Q: What surface does the binder cover?

A: The target is tRNA 2-thiouridine synthesizing protein B from Methanosarcinaceae. The binder, a nanobody, covers a patch of helices and neighbouring strands rich in both positive and negative side chains.

Q: We start from these sequences, each numbered sequentially along its chain, with no antibody numbering scheme.

Target: MIMSKVHQKKRSYENGGILKDVFLLTKSPDHVRTRLCWRLITQSENVVLYLTGDGVYNLLCPSVQKLPPKKILVCKEDQKARGVQIEGIVITLIDFYDRMIEDIMDEKNKVYVF

Starting nanobody: QVQLAETGGGLVQPGGARTLSCAASESIDSMNLIGWYRQAPGKPRELVAEISRGRSTLYGDSLKGRFTISRDNAANTVNLQMNNLAPEDTALYYCNAELYRSRKSYDYWGQGTQVTVSS

A model of the two together, with the target as the first chain:
Amino acid sequence: MIMSKVHQKKRSYENGGILKDVFLLTKSPDHVRTRLCWRLITQSENVVLYLTGDGVYNLLCPSVQKLPPKKILVCKEDQKARGVQIEGIVITLIDFYDRMIEDIMDEKNKVYVF
Amino acid sequence: QVQLAETGGGLVQPGGARTLSCAASESIDSMNLIGWYRQAPGKPRELVAEISRGRSTLYGDSLKGRFTISRDNAANTVNLQMNNLAPEDTALYYCNAELYRSRKSYDYWGQGTQVTVSS
């Protein structure tokens, strides 16, 4: 019986209370969706970027300089499996997916998946 | 305007343990991220550990298994338990808090507390 009230609250919250834009990028740098992802990132003021799968190859591209290192979280297993070795990225794999899920499930965040 | 104060640094023998504490001028529950960074002379500042409002944690790659971050809501502190310390852990340890407000991210840093590991 409270569903319509909760629904209205979520709509109002999304329009007025967004904390950050969460980007999950799984595609390689040369993918058309990757270009869209980076274009949307440049239009956002408060970004966190998660790199998984082939998305870790983006670490080798100049595009990552658009964000501070602390705003880029990388799946270490995917990074290792693809031979992508970048100094200065110090994120452990133990908590990567927990942090990602927390961000995705936070109603205040806007989520973009590529 | 969040102010952060670190305590617990000092001289420690190799293999020893130490707990650092970060006290905040506002409730730590208002911080989206709060944690610890460190900087040794001549090296870039690196992530040690951070904890989110939702209690998920991240640790720096080289620190896994020896350091534990936790929050103490009663004391309004975020604590870093450091075990099995080695000379490579010698650094200035900083508390950092990140607060998201409207579409902006605000970073606050403490002054740092020195941890020195030597025999």
């Amino acid at each position: 019986m409270i569903m319509s009230k909760v629904h209205q609250k979520k709509r109002s919250y999304e329009n007025g209370g967004i904390l950050k834009d969460v980007f999950l990028l799984t595609k390689s740098p040369d993918h058309v969706r990757t270009r869209l992802c980076w274009r949307l990132i440049t239009q956002s003021e408060n970004v966190v970027l998660y790199l998984t799968g082939d998305g870790v190859y983006n670490l080798l591209c100049p595009s990552v300089q658009k964000l501070p290192p602390k705003k880029i979280l990388v799946c270490k297993e995917d990074q290792k499996a693809r031979g992508v070795q970048i100094e200065g990225i110090v994120i452990t794999l133990i908590d990567f997916y927990d942090r990602m899920i927390e961000d995705i499930m936070d109603e205040k965040n806007k989520v973009y998946v590529f | 305007q969040v102010q952060l104060a670190e305590t617990g640094g000092g001289l420690v023998q190799p293999g020893g343990a130490r707990t650092l504490s970060c006290a905040a001028s506002e409730s730590i529950d208002s911080m989206n991220l709060i944690g610890w960074y460190r900087q040794a002379p001549g090296k870039p500042r690196e992530l040690v550990a951070e904890i989110s409002r939702g209690r998920s944690t991240l640790y720096g790659d080289s620190l896994k298994g020896r350091f534990t971050i936790s929050r103490d809501n009663a004391a309004n502190t975020v604590n870093l338990q450091m075990n099995n310390l080695a000379p490579e852990d010698t650094a200035l340890y900083y508390c950092n808090a990140e607060l998201y407000r409207s579409r902006k991210s605000y970073d606050y840093w403490g002054q740092g507390t020195q941890v020195t590991v030597s025999s």

What are the mutations judged on?

A: All structures and outcomes here are computed, and none has been checked by experiment. Each variant is built on, and compared with, the working design, meaning the best one so far.

Q: What does E98->M in the nanobody's CDR3 do?

A: It is expected to hurt. E98 forms a salt bridge with target K71, which neutral methionine cannot do. The variant has no reliable pose, so the missing charge is only a likely cause.

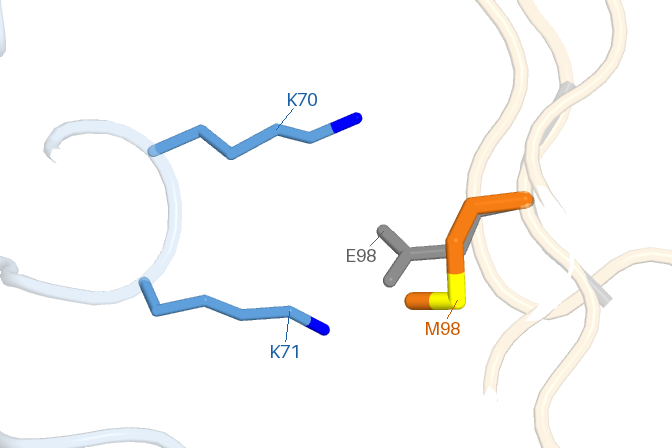
E98->M laid onto the earlier pose near target K70 and K71, with the old side chain gray, the new one orange and target residues blue. Dashes in these pictures mark polar contacts in a single prediction; the text goes by what most predictions agree on, which may be fewer bonds.

Q: What about R53->Q and S56->R in CDR2, with R103->K in CDR3?

A: A predicted loss, with no trustworthy pose. Both original arginines only graze the target, whereas S56 hydrogen bonds to target R99 and E102. A long, positive side chain may fit poorly beside R99, but the three effects cannot be separated.

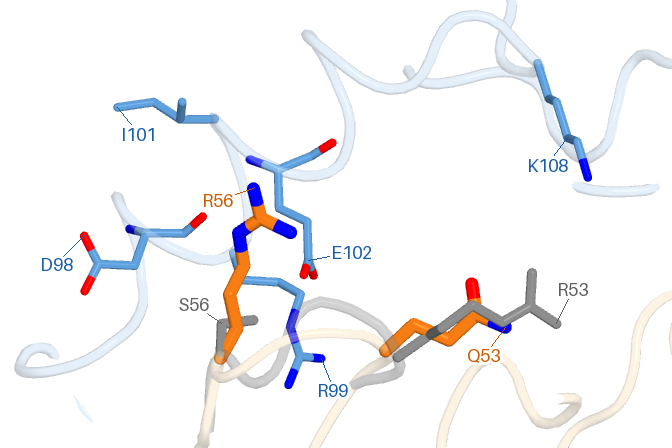
S56->R and R53->Q laid onto the earlier pose near target D98, R99 and E102.

Q: And S52->W and L58->N in CDR2, with R103->S?

A: These are expected to hurt, and the binder's placement is uncertain. S52 hydrogen bonds to target E102, and L58 rests against target L73, D95 and R99. Tryptophan may crowd the first site and asparagine weaken the second, though neither is tested alone.

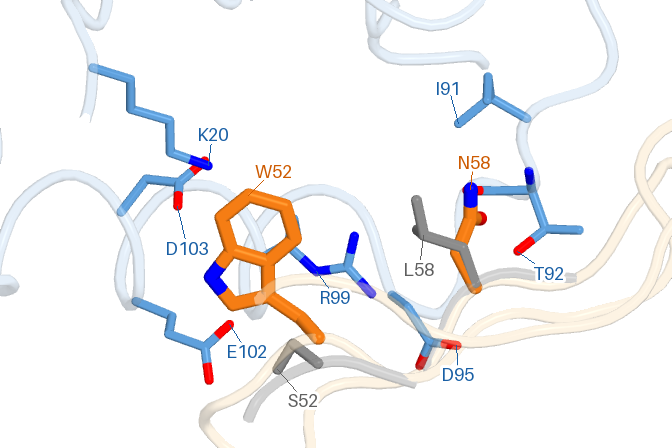
L58->N and S52->W laid onto the earlier pose near target D95, R99 and E102.

Q: How do S56->T, E98->D and R101->G fare?

A: The result is a predicted loss, without a dependable pose. Threonine keeps serine's hydroxyl, aspartate keeps glutamate's charge, and the binder's R101 in CDR3 has no lasting contact to lose. The contacts leave this unexplained.

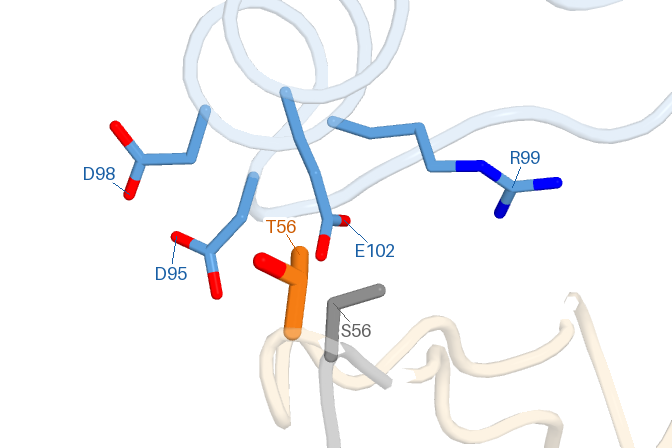
S56->T near target D95, D98, R99 and E102.

Q: What if S56->T and E98->D come with N32->D in CDR1?

A: That gives a large predicted gain and becomes the working design. T56 keeps the hydrogen bonds to target R99 and E102 and adds packing against E102. The binder's D98 pairs with target K70 in place of K71, while D32 has no stable contact.

The pose shifts too. Framework K64 gains a salt bridge with target D95, which loses its hydrogen bond to binder T57, and binder R103 lies against target I18 with a bond between their backbones. Two of these mutations also appear in the previous variant, so context evidently matters, and no single one can take the credit.

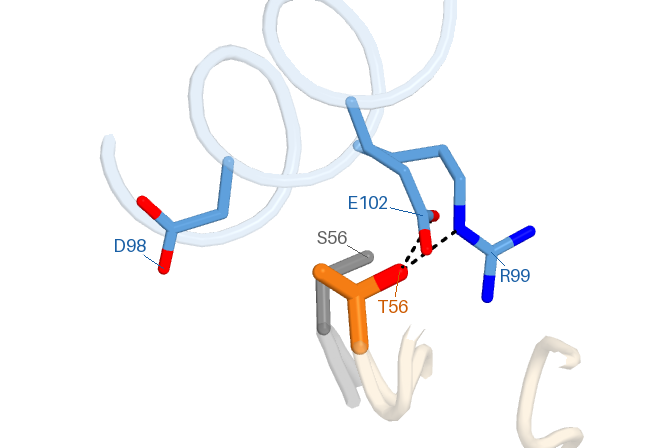
S56->T beside target D98, R99 and E102.

Q: What happens with Y100->V in CDR3?

A: It is expected to hurt. The tyrosine lies against target L19 and K20, whereas valine rests on target N46, and binder R103 loses its backbone bond to I18. A broad ring probably covers this strand surface better than a short, branched side chain.

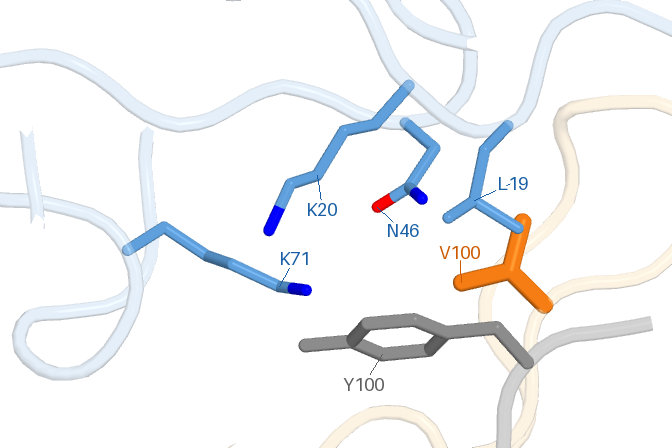
Y100->V near target L19, K20, N46 and K71.

Q: And E50->Q in CDR2?

A: This is a predicted loss. The salt bridge with target R99 becomes a neutral hydrogen bond. Y100 gains contact with target I18, but the K64 salt bridge and the R103 backbone bond both disappear. Since glutamine is nearly the size of glutamate, charge seems to be what counts.

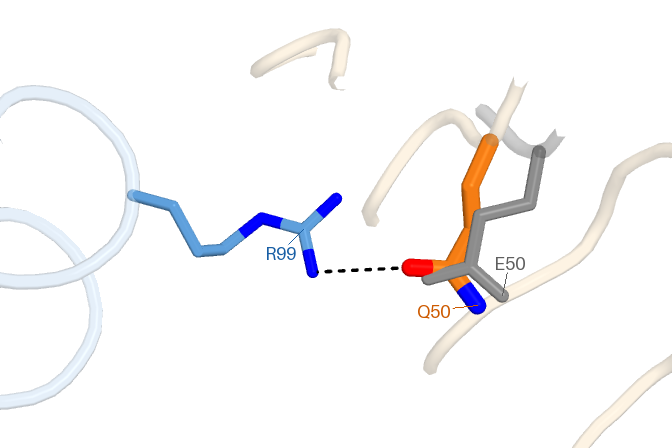
E50->Q facing target R99.

Q: What does T56->A do?

A: It is expected to hurt badly, and no convincing pose emerges. Alanine lacks the hydroxyl for side-chain hydrogen bonds to target R99 and E102, and offers less surface to target D98 and E102. Either could contribute.

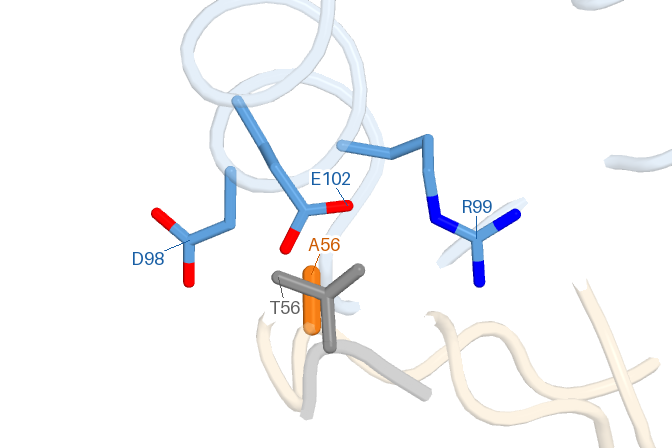
T56->A near target D98, R99 and E102.

Q: And T56->I?

A: Also a large predicted loss with an uncertain pose. Isoleucine keeps threonine's branching but replaces the hydroxyl with hydrocarbon. With both a smaller and a larger nonpolar residue faring poorly, the hydroxyl looks important between these charged target side chains.

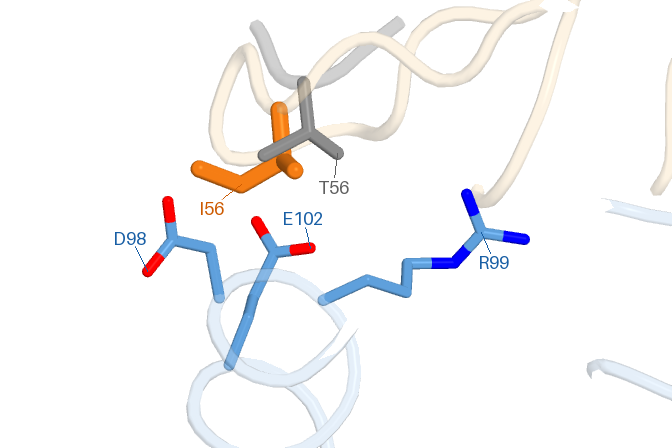
T56->I near target D98, R99 and E102.

Q: What about G54->H and T57->R in CDR2, with D107->Q in CDR3?

A: Together they are expected to hurt a great deal, and the pose is unreliable. G54 bonds through its backbone to target E102, T57 just brushes target D95 and R99, and D107 pairs with target K70. Added bulk, a positive charge near R99 and a lost salt bridge are all possible causes.

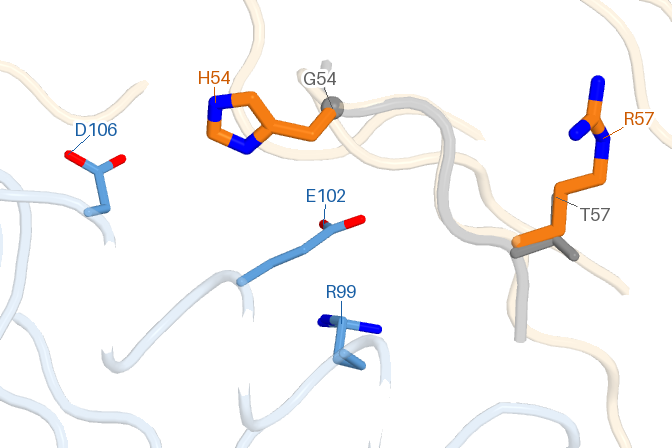
T57->R and G54->H near target R99, E102 and D106.

Q: How does E50->D do?

A: It is expected to help, and is carried into the working design. Aspartate keeps the salt bridge to target R99 with a side chain one carbon shorter, while G54 loses its backbone bond to target E102. The shorter acid may hold R99 at a better distance, but the contacts alone do not explain the gain.

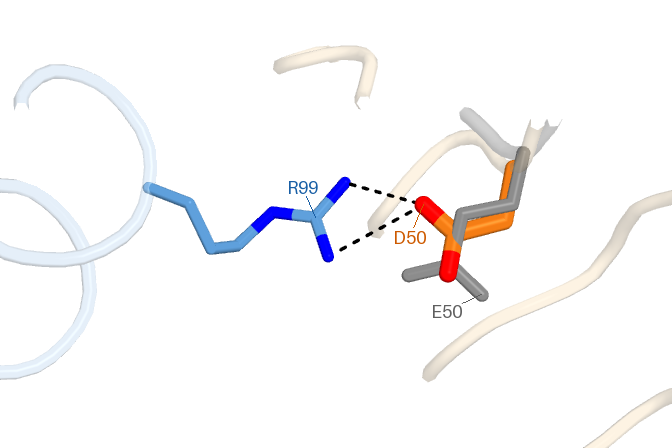
E50->D facing target R99.

Q: What follows from D50->E, R101->K and D107->N?

A: A large predicted loss. E50 still pairs with target R99, and position 101 still has no regular partner, but N107 only skims target K70, where aspartate makes a salt bridge. The pose moves and G54 regains its bond to E102. L58 leaves target D95, and R103 loses the salt bridge to target D21 and backbone bond to target N46 that it has in the working design. Undoing the previous gain and removing a charge may both contribute.

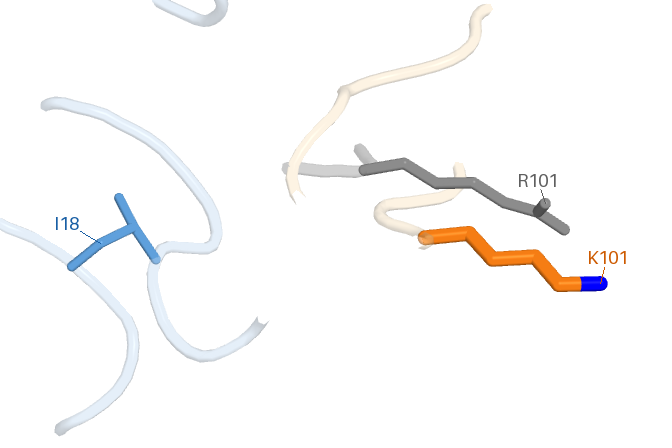
R101->K near target I18.

Q: And D50->M and S52->Y, with S102->N in CDR3?

A: They are expected to hurt severely, leaving no credible pose. Methionine cannot form the salt bridge with target R99, and tyrosine puts a ring where little S52 fits against R99 and bonds to target E102. Binder S102 hardly meets the target, so the CDR2 mutations are the likelier causes.

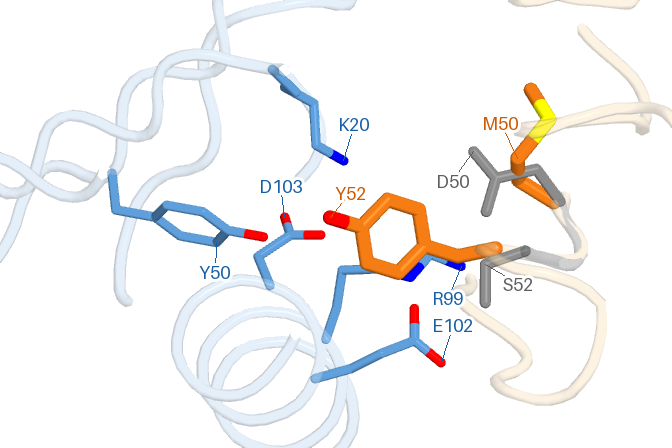
S52->Y and D50->M laid onto the earlier pose near target K20, R99 and E102.

Q: What does S52->E do alone?

A: It brings a large predicted loss, even though E52 forms salt bridges with target K20 and R99. Serine's hydrogen bond to target E102 goes and the pose shifts. T56 loses a hydrogen bond to R99, L58 leaves target D95, and Y100 leaves K20. Binder R55 gains a salt bridge with target D103 but sits near the like charge of K20. The new pairs apparently cannot make up for the disturbed fit.

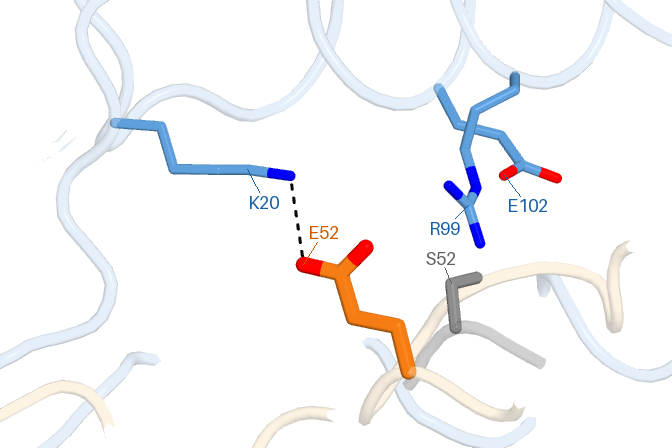
S52->E among target K20, R99 and E102.

Q: And S52->N?

A: This too is expected to hurt greatly, with the pose in doubt. Asparagine can donate hydrogen bonds, but it is larger than serine and shaped differently. Every replacement tried here is bigger, which suggests there is little room beside target R99 and E102.

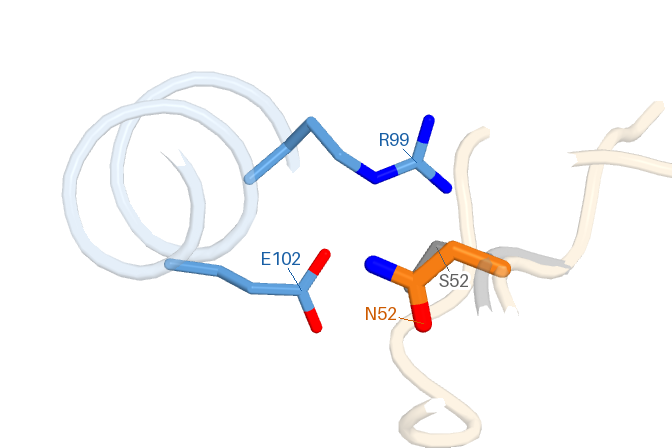
S52->N laid onto the earlier pose near target R99 and E102.

Q: What about Y59->K in CDR2?

A: The predicted loss is large, and the binder has no well-defined placement. Y59 makes only glancing contact with target I91 and D95, too little to account for this. The ring might support the nanobody's own structure.

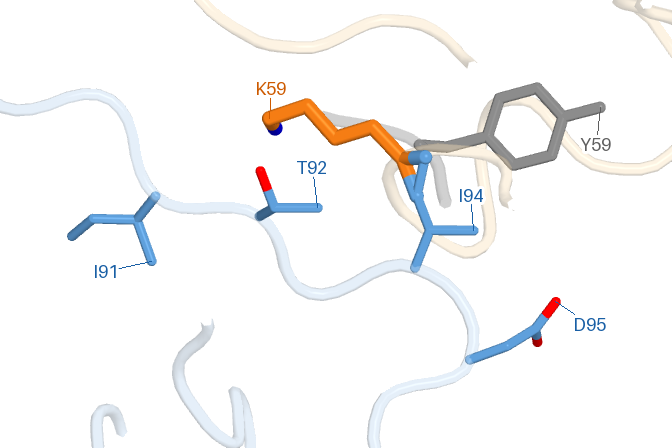
Y59->K near target I91, T92, I94 and D95.

Q: How about D29->T in CDR1, with D50->E and Y100->G?

A: The set is expected to hurt. Glycine gives up the tyrosine's packing against target I18, K20 and N46, and the binder's D98 loses its salt bridge with target K70. E50 still pairs with target R99, T29 loses a faint contact with target R11, and D32 settles against target L19. The result agrees with the single mutations at 50 and 100, without dividing the blame.

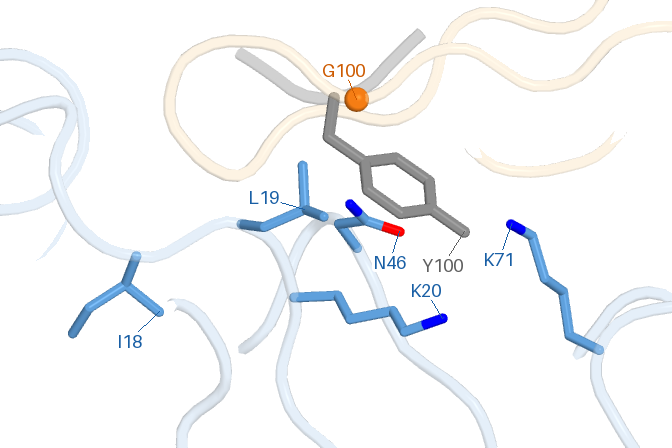
Y100->G near target I18, L19, K20, N46 and K71.

Q: And I51->Y, G54->Y and R55->N, all in CDR2?

A: That is a large predicted loss. Y54 lies against target E102 and D106 and hydrogen bonds to D106, while positions 51 and 55 lose only marginal contacts. The contacts do not explain the outcome. Glycine may permit a loop shape that tyrosine strains, or Y51 may fit poorly within the nanobody.

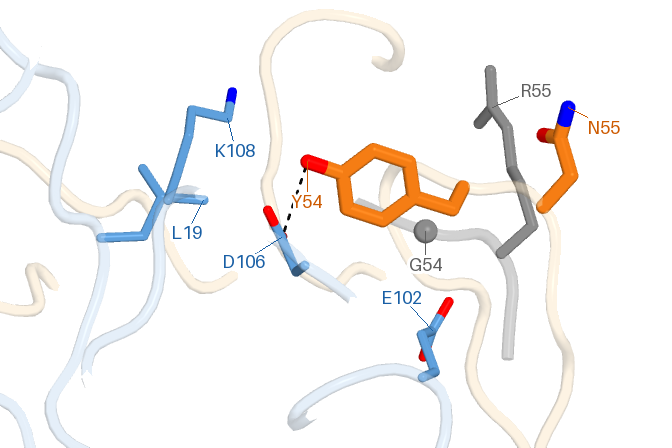
G54->Y and R55->N near target E102, D106 and K108.

Q: What do D29->P, G54->V and R103->S do?

A: They are expected to hurt considerably. S103 gives up the arginine's packing on target L19, salt bridge with D21 and backbone bond to N46. P29 makes no lasting contact. V54 meets target E102 and Y100 bonds to target K71, but T56 loses a hydrogen bond to target R99, and binder L58 and K104 leave target D95 and E45 respectively. Both CDR2 and CDR3 lose contacts, and no one mutation can be singled out.

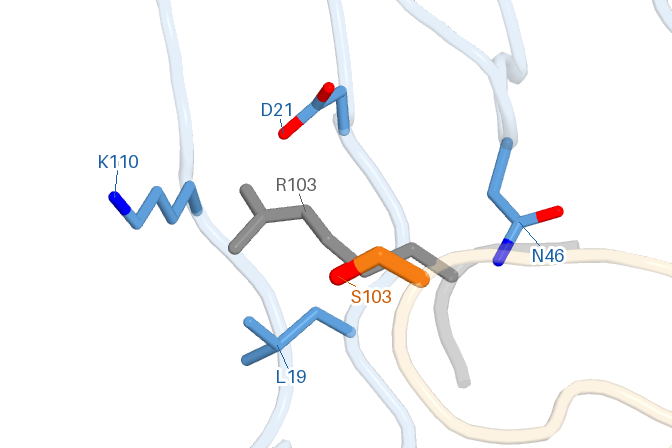
R103->S near target L19, D21, N46 and K110.

Q: Which design is best overall?

A: The working design with N32->D, E50->D, S56->T and E98->D. It is a large predicted gain over the start, although its modelled interface is only moderately certain.

Final nanobody: QVQLAETGGGLVQPGGARTLSCAASESIDSMDLIGWYRQAPGKPRELVADISRGRTTLYGDSLKGRFTISRDNAANTVNLQMNNLAPEDTALYYCNADLYRSRKSYDYWGQGTQVTVSS

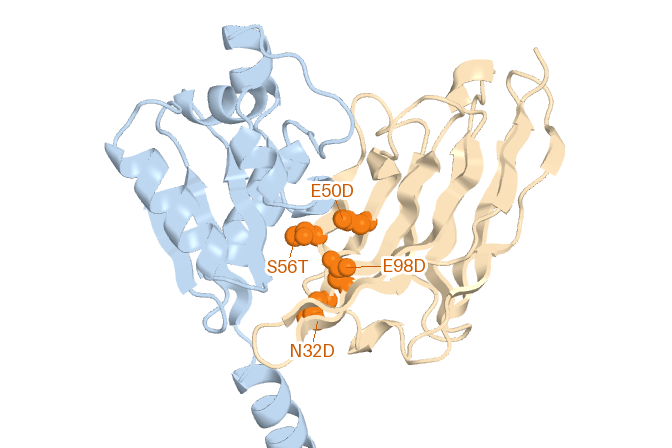
The final complex, with the target pale blue, the binder pale orange and the side chains that differ from the start as orange spheres.

Q: What does this target want from a binder?

A: The predictions favor short, polar side chains around the target's helical R99 and E102. On the binder, that means an acid at 50, preferably aspartate, and small hydroxyl-bearing residues at 52 and 56, serine and threonine in the best design. L58 packs alongside them.

The target's K70 and K71 are met by acids at binder 98 and 107, and framework D61 and K64 pair with target K76 and D95. The strand surface around target L19, K20, D21 and N46 appears to suit a broad ring at binder 100 and a long, positive arginine at 103, though 103 is never changed alone.

The predictions argue against enlarging 52, removing the hydroxyl at 56, neutralizing 50 or 98, shrinking 100, or putting lysine at 59. Replacing G54 also looks risky, on evidence from combined mutations only. On this surface, a new contact can come with a predicted loss when the existing fit is disturbed.